The surface that this binder covered on methanol dehydrogenase was a patchwork of short helices and loops, presenting charged side chains, hydrophobic side chains and exposed backbone.

The target sequence: MLGTIGGTRAADAPLYTVVDGNKVDSNTIKGWHTWRAMACERCHGANQEGLVGPALVDSLKVLTKEQFKTTVLLGRMEKGMPNFNGSKQVVENIDFLYAFLKGRSDGAIKPGRLEEIK

The starting design, a 93-residue minibinder: LPPISEESLARLEEVYRIVKQLFGGRGPHMRKMVEHVRLVLEDVRAGSPHRRTQIWQVKYHFKRYVDEAGISPSDPKVRRALELLDELLRRVQ

Predicted starting complex, target first:
């Protein structure tokens, strides 16, 4: 079973595509822009390695996509995670945010700046 | 979103000083709280549209780190920081 393609097993495209660790598909780059725009790194670290909040590179190893989306959109206020269901950018790009973070958690996407595959 | 007032910015700067005093000499884990506040302060200075939520998160994590460090909730620095954070949350949009 291939664990590196980052996609679903249905007839869908892969979850993400990455070249050279830092060049990603057009949807995944929207995820990275959403990450930056919403200041997620102020709690989760610039490279998703954790800060006051958990290391998302570890969390995404065990969270399903639906668990991730529920956590981000509804929040976990009792744990210090705000809800983002009021952000149009997050709501519209939640699948792409997941793709970016899953790619980081899988080790396929390297830390740092990303570029879009041309 | 209106600019943050000079008074509110000064309050957040004082929170940062207190956080450095409480946690700065307590090892790498506790320094994560210092770094968190430094980054939030930089964002607030730069006009972050998320500033109220970011300040709320500072309060949440400050309380958690005080507890983890074994610092009394009655410590004068702890009480002062919470007073400043509560005032910030009343004033900042």
């Amino acid at each position: 079973m291939l664990g590196t393609i980052g996609g679903t097993r249905a007839a869908d495209a892969p979850l993400y595509t990455v070249v050279d660790g830092n060049k990603v598909d057009s949807n995944t780059i929207k995820g990275w822009h959403t990450w930056r725009a919403m200041a997620c790194e102020r709690c989760h670290g610039a490279n998703q390695e954790g800060l006051v909040g958990p290391a998302l590179v570890d969390s995404l190893k065990v969270l399903t996509k639906e668990q991730f989306k529920t956590t981000v959109l509804l929040g976990r206020m009792e744990k210090g995670m705000p809800n983002f269901n009021g952000s149009k950018q997050v709501v519209e790009n939640i699948d792409f945010l997941y793709a970016f973070l899953k790619g980081r958690s899988d080790g396929a996407i390297k830390p740092g700046r990303l570029e879009e595959i041309k | 979103l209106p600019p943050i007032s000079e008074e509110s910015l000064a309050r957040l700067e004082e929170v940062y000083r207190i956080v450095k005093q409480l946690f700065g000499g307590r090892g790498p884990h506790m320094r994560k709280m210092v770094e968190h506040v430094r980054l939030v302060l930089e964002d607030v200075r730069a006009g972050s549209p998320h500033r109220r939520t970011q300040i709320w998160q500072v309060k949440y994590h400050f309380k958690r780190y005080v507890d983890e460090a074994g610092i009394s909730p009655s410590d004068p620095k702890v009480r002062r920081a919470l007073e400043l954070l509560d005032e910030l949350l009343r004033r900042v949009q």

All structures and outcomes here were predicted by computation, and none was measured at the bench.

The binder's second helix lay against target Arg42, Leu51 and Val52, and the following loop reached target Ala37 and Met38. Its third helix covered target Cys43, Val52 and the stretch from Met77 to Pro82. Each mutant was made from the running best, initially the starting design.

The first mutant changed binder lysine 32 to tyrosine, in the second helix, where the lysine had rested on target Leu51. Due to this mutation, the predicted interaction was severely undermined. No reliable binding pose emerged, so contacts could not explain the result, though a rigid ring may have fitted poorly where a flexible chain had lain.

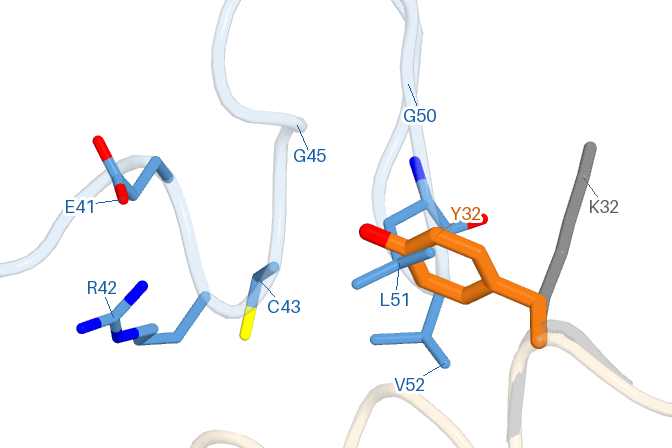
Lysine 32 to tyrosine, overlaid on the earlier pose near target Leu51 and Val52, with the old side chain gray, the new one orange and target residues blue. In every panel, a dashed line is a polar contact in that particular model; the text follows the consensus of the predictions, so the two can differ.

The next mutant combined lysine 32 to isoleucine, methionine 33 to arginine, leucine 39 to asparagine and glutamine 54 to glutamate. Binder Lys32 and Leu39 had contacted target Leu51 and Arg42 respectively, while the other two had only grazed the surface. Against the running best, it lost heavily on predicted affinity. Its placement was uncertain, and no single mutation could be blamed.

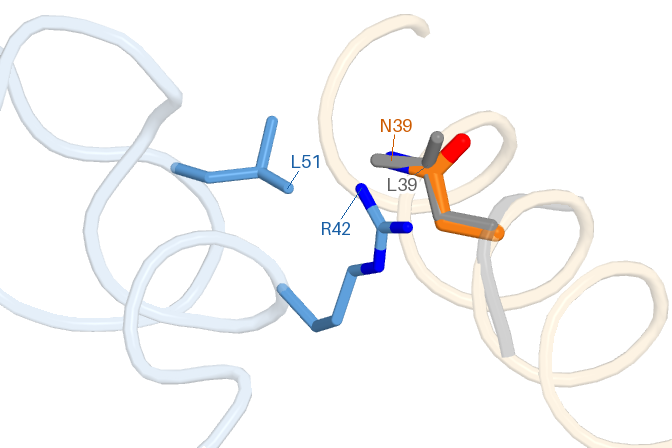
Leucine 39 to asparagine, overlaid on the earlier pose beside target Arg42 and Leu51.

Histidine 36 to glutamine altered a second-helix residue that had hydrogen-bonded to the backbone of target Arg42 and touched Val52. This mutant was predicted to bind less avidly than the running best. Glutamine kept the Val52 contact but lost the hydrogen bond, apparently with nothing to compensate.

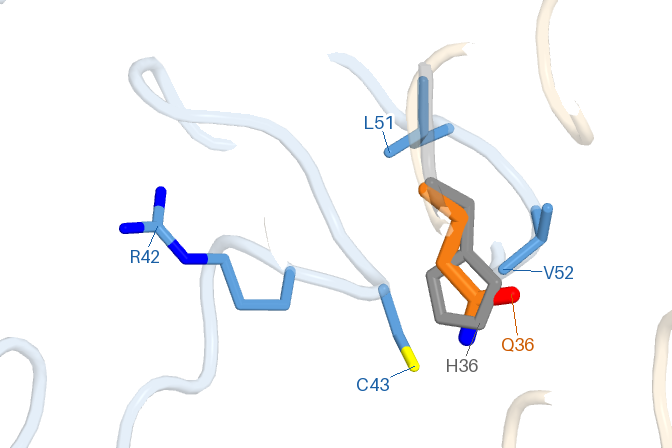
Histidine 36 to glutamine, with target Arg42, Cys43, Leu51 and Val52.

In the third helix, arginine 64 to methionine replaced a hydrogen-bond donor to the backbone of target Val52. This mutation was expected to lower affinity. Methionine made no lasting contact, plausibly because its side chain could not donate such a bond.

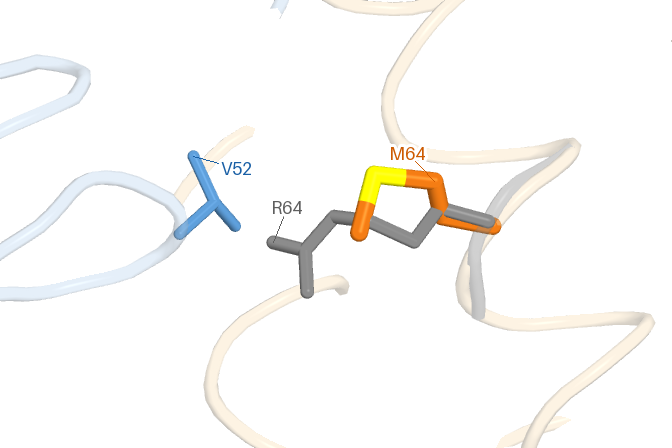
Arginine 64 to methionine, with target Val52.

Histidine 36 to methionine revisited the binder residue that met target Val52 and the Arg42 backbone. It was roughly binding-neutral in the prediction. Like glutamine, methionine retained only the Val52 contact, which suggested that a more hydrophobic side chain could offset the missing hydrogen bond.

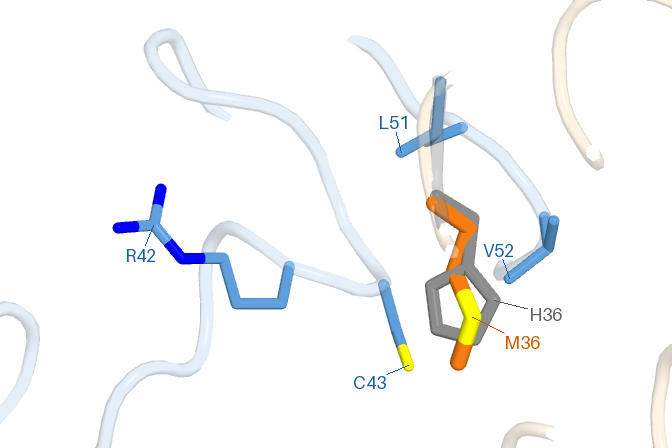
Histidine 36 to methionine, with target Arg42, Cys43, Leu51 and Val52.

Methionine 33 to valine, leucine 39 to aspartate, aspartate 43 to glutamine and threonine 53 to tyrosine came together. Binder Met33 had brushed target Val52, and Thr53 had touched target Pro82. Binder Leu39 and Asp43 had both engaged target Arg42, the aspartate through a salt bridge. With these mutations, the modelled interaction was greatly weakened. No dependable pose remained; replacing two partners of Arg42 was one possible cause.

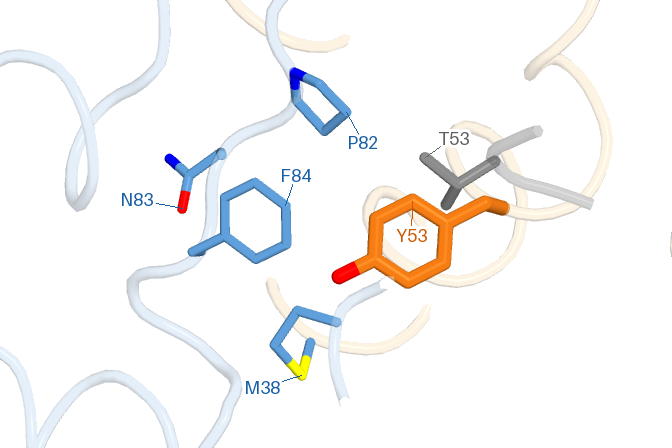
Threonine 53 to tyrosine, with target Met38, Pro82, Asn83 and Phe84.

Arginine 64 to aspartate reversed the charge of the binder residue bonded to the backbone of target Val52. This mutant trailed the running best on computed affinity. Aspartate, like methionine, found no stable partner, consistent with a need for arginine's reach and hydrogen-bond donors.

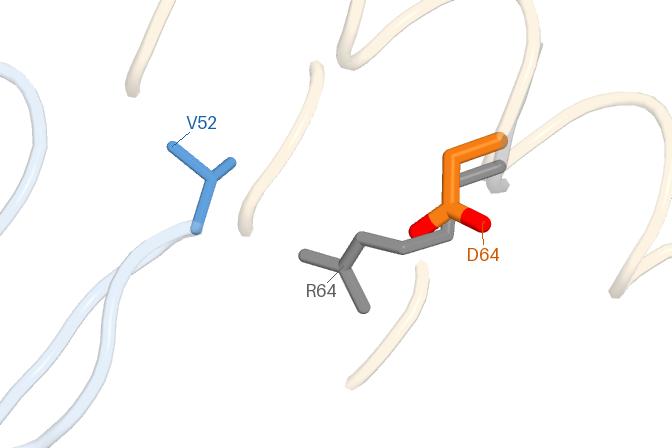
Arginine 64 to aspartate, with target Val52.

Another mutant joined lysine 32 to arginine, methionine 33 to arginine, glutamine 57 to arginine and arginine 64 to phenylalanine. Binder Gln57 had touched target Cys43 and Pro82 and bonded to the Gly80 backbone; the others had lain by target Leu51 or Val52. It was predicted to bind far less avidly than the running best. It could not be placed reliably, leaving added bulk and positive charge as unproven suspects.

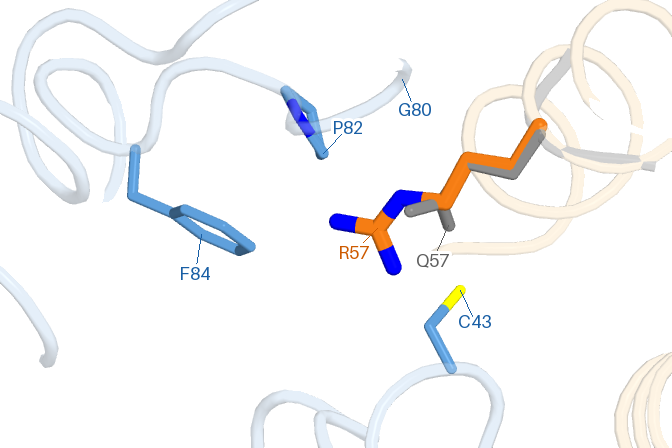
Glutamine 57 to arginine, overlaid on the earlier pose near target Cys43, Gly80 and Pro82.

Histidine 36 to phenylalanine exchanged the ring that met target Arg42 and Val52 for a nonpolar one. This mutation was expected to raise affinity, and the mutant became the running best. Binder Phe36 nestled against target Arg42, Cys43, Leu51 and Val52, while binder Gln57 lost its contact with Cys43. Broader hydrophobic packing probably outweighed the lost hydrogen bond, fitting the order of glutamine, then methionine, then phenylalanine.

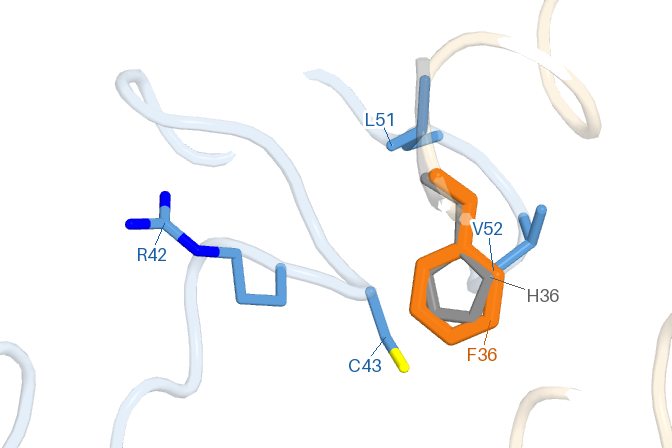
Histidine 36 to phenylalanine, with target Arg42, Cys43, Leu51 and Val52.

With Phe36 carried forward, the binder received methionine 33 to tyrosine, glutamate 35 to methionine, leucine 39 to glutamate and histidine 50 to methionine. The first three had lain by target Val52, Leu51 and Arg42 respectively; the loop histidine had bonded to the backbone of target Ala37 and touched Met38. The set was a large predicted loss for binding. Without a trustworthy pose, the cause stayed unresolved.

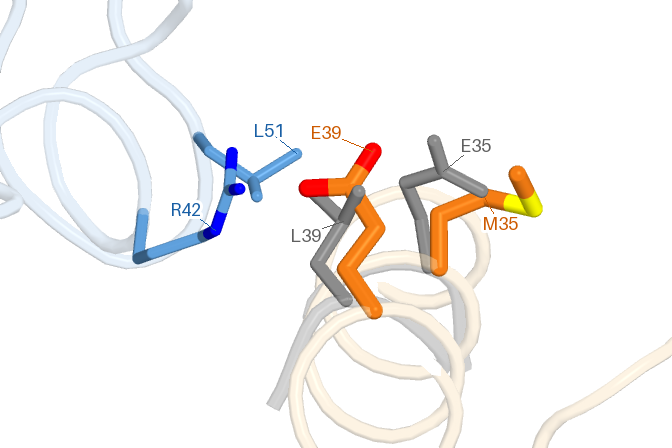
Leucine 39 to glutamate and glutamate 35 to methionine, overlaid on the earlier pose beside target Arg42 and Leu51.

Glutamate 35 to leucine, phenylalanine 36 to tryptophan, arginine 64 to leucine and tyrosine 65 to isoleucine changed binder residues gathered around target Leu51 and Val52. Due to these mutations, the computed interaction was badly undermined. No convincing pose was found. Tryptophan may have been too large, but it was never tried alone.

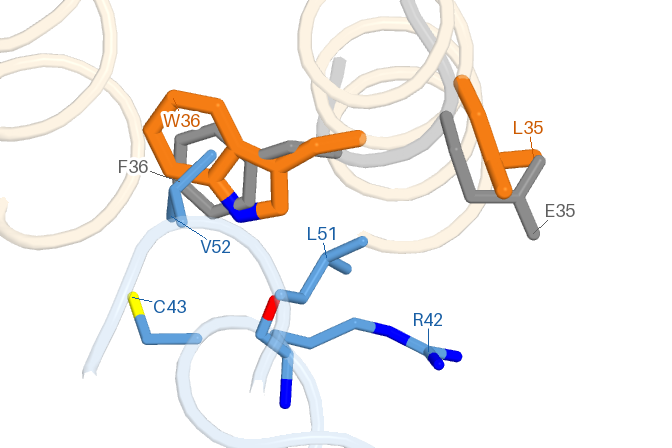
Phenylalanine 36 to tryptophan and glutamate 35 to leucine, with target Arg42, Cys43, Leu51 and Val52.

Aspartate 43 to glutamate lengthened the second-helix acid that paired with target Arg42. Against the running best, this mutant lost by a wide margin on predicted affinity. The salt bridge disappeared, and the new carboxylate sat near target Glu41. One extra methylene had apparently traded attraction for repulsion.

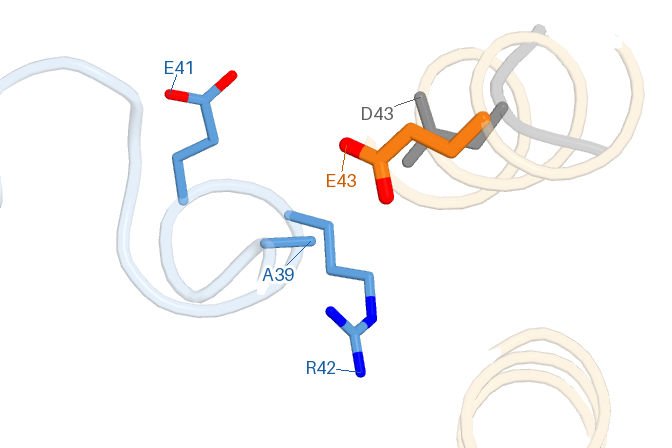
Aspartate 43 to glutamate, with target Ala39, Glu41 and Arg42.

One helical turn away, leucine 39 to valine shortened a binder side chain that leaned on target Arg42. The mutant was expected to bind much less avidly than the running best. Valine still touched Arg42, so the contacts did not explain the drop; shorter reach or poorer helix propensity may have mattered.

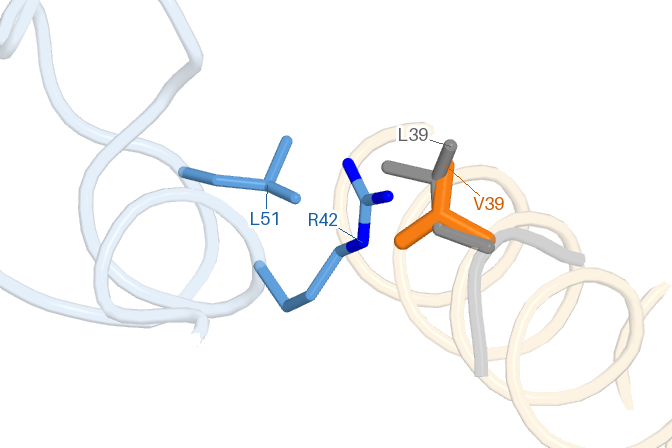
Leucine 39 to valine, with target Arg42 and Leu51.

Histidine 61 to phenylalanine altered a third-helix residue that rested on target Val52. The mutation was predicted to increase affinity and joined Phe36 in the running best. The new ring kept that contact and also reached target Gly80. Lacking a side chain, glycine probably offered accessible backbone for the larger ring to cover.

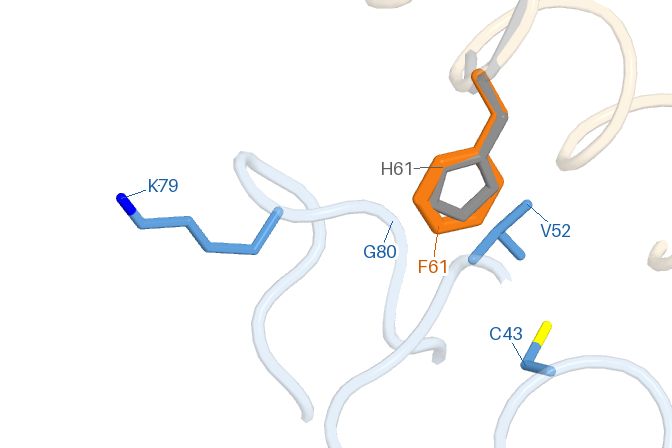
Histidine 61 to phenylalanine, with target Cys43, Val52, Lys79 and Gly80.

Lysine 20 to glutamate, glutamine 54 to methionine, tyrosine 60 to valine and aspartate 86 to glutamate were then combined. Binder Lys20 and Asp86, in the first and fourth helices, had made no persistent target contact. In the third helix, Gln54 had skimmed target Ala39 and Arg42, while Tyr60 had covered target Glu78, Lys79 and Gly80 and bonded to the Glu78 backbone. The combination was a predicted gain for binding, and all four mutations were kept.

Binder Met54 now pressed against target Arg42, and binder Val60 retained target Lys79 and Gly80 but gave up Glu78. Neither new glutamate engaged the target. Elsewhere, binder Val40 and His50 gained packing with target Arg42 and Ala39 respectively, while binder Asp43 and Thr53 lost theirs with target Arg42 and Pro82. A more hydrophobic surround for the arginine's stem may have helped, but no mutation was isolated.

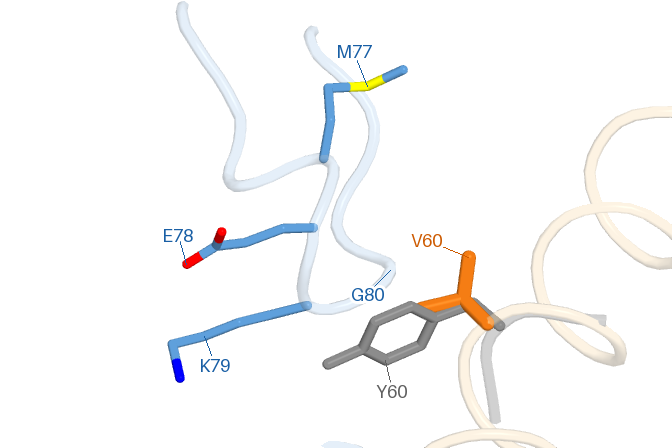
Tyrosine 60 to valine, with target Met77, Glu78, Lys79 and Gly80.

Another mutant carried phenylalanine 36 to valine, leucine 39 to glutamate, aspartate 43 to glutamate and valine 60 to alanine. The first three binder residues had all engaged target Arg42, and the fourth had touched target Lys79 and Gly80. With these changes, the predicted interaction was sharply weakened. The pose was unreliable, though the result agreed with the earlier cost of glutamate at binder position 43.

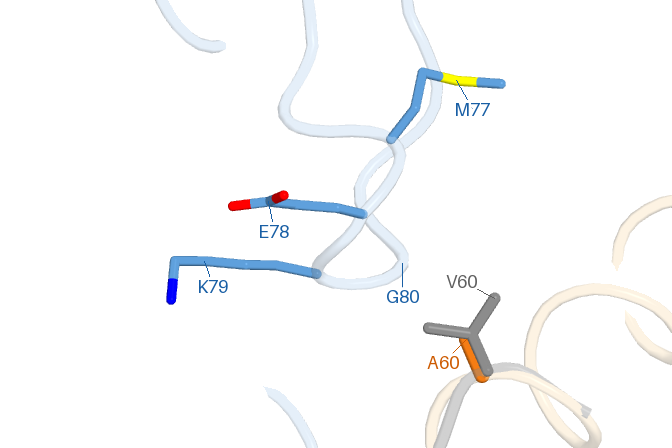
Valine 60 to alanine, overlaid on the earlier pose near target Lys79 and Gly80.

The best design overall therefore carried Glu20, Phe36, Met54, Val60, Phe61 and Glu86. It was predicted to bind far better than the starting design, with a confidently modelled interface.

Its sequence: LPPISEESLARLEEVYRIVEQLFGGRGPHMRKMVEFVRLVLEDVRAGSPHRRTMIWQVKVFFKRYVDEAGISPSDPKVRRALELLEELLRRVQ

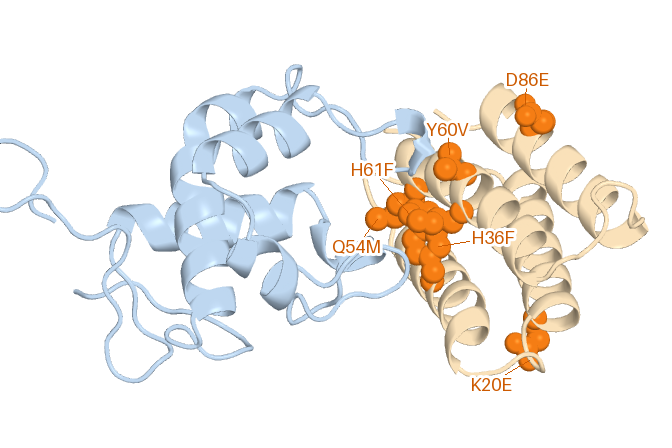
The final complex, with the target pale blue, the binder pale orange and side chains that differ from the start as orange spheres.

On this target, the predictions favored nonpolar aromatic rings at binder positions 36 and 61, both meeting target Val52 and each supported by a single mutation. Around target Arg42, they favored leucine at binder position 39 and the short, salt-bridging aspartate at 43, accompanied in the best design by hydrophobic Val40 and Met54.

The favored design also hydrogen-bonded to target backbone: binder His50 to Ala37, Gln57 to Gly80, and Arg64 to Lys79, which had replaced Val52 as its partner. Binder Lys32 and Glu35 flanked target Leu51, binder Tyr65 met target Val52, and binder Trp56 and Val60 covered the region around target Gly80.

The predictions argued against tyrosine at binder position 32, glutamine at 36, valine at 39, glutamate at 43, and methionine or aspartate at 64. Beside target Arg42, even conservative mutations carried large predicted costs, so side-chain length and shape appeared to matter along with chemical class.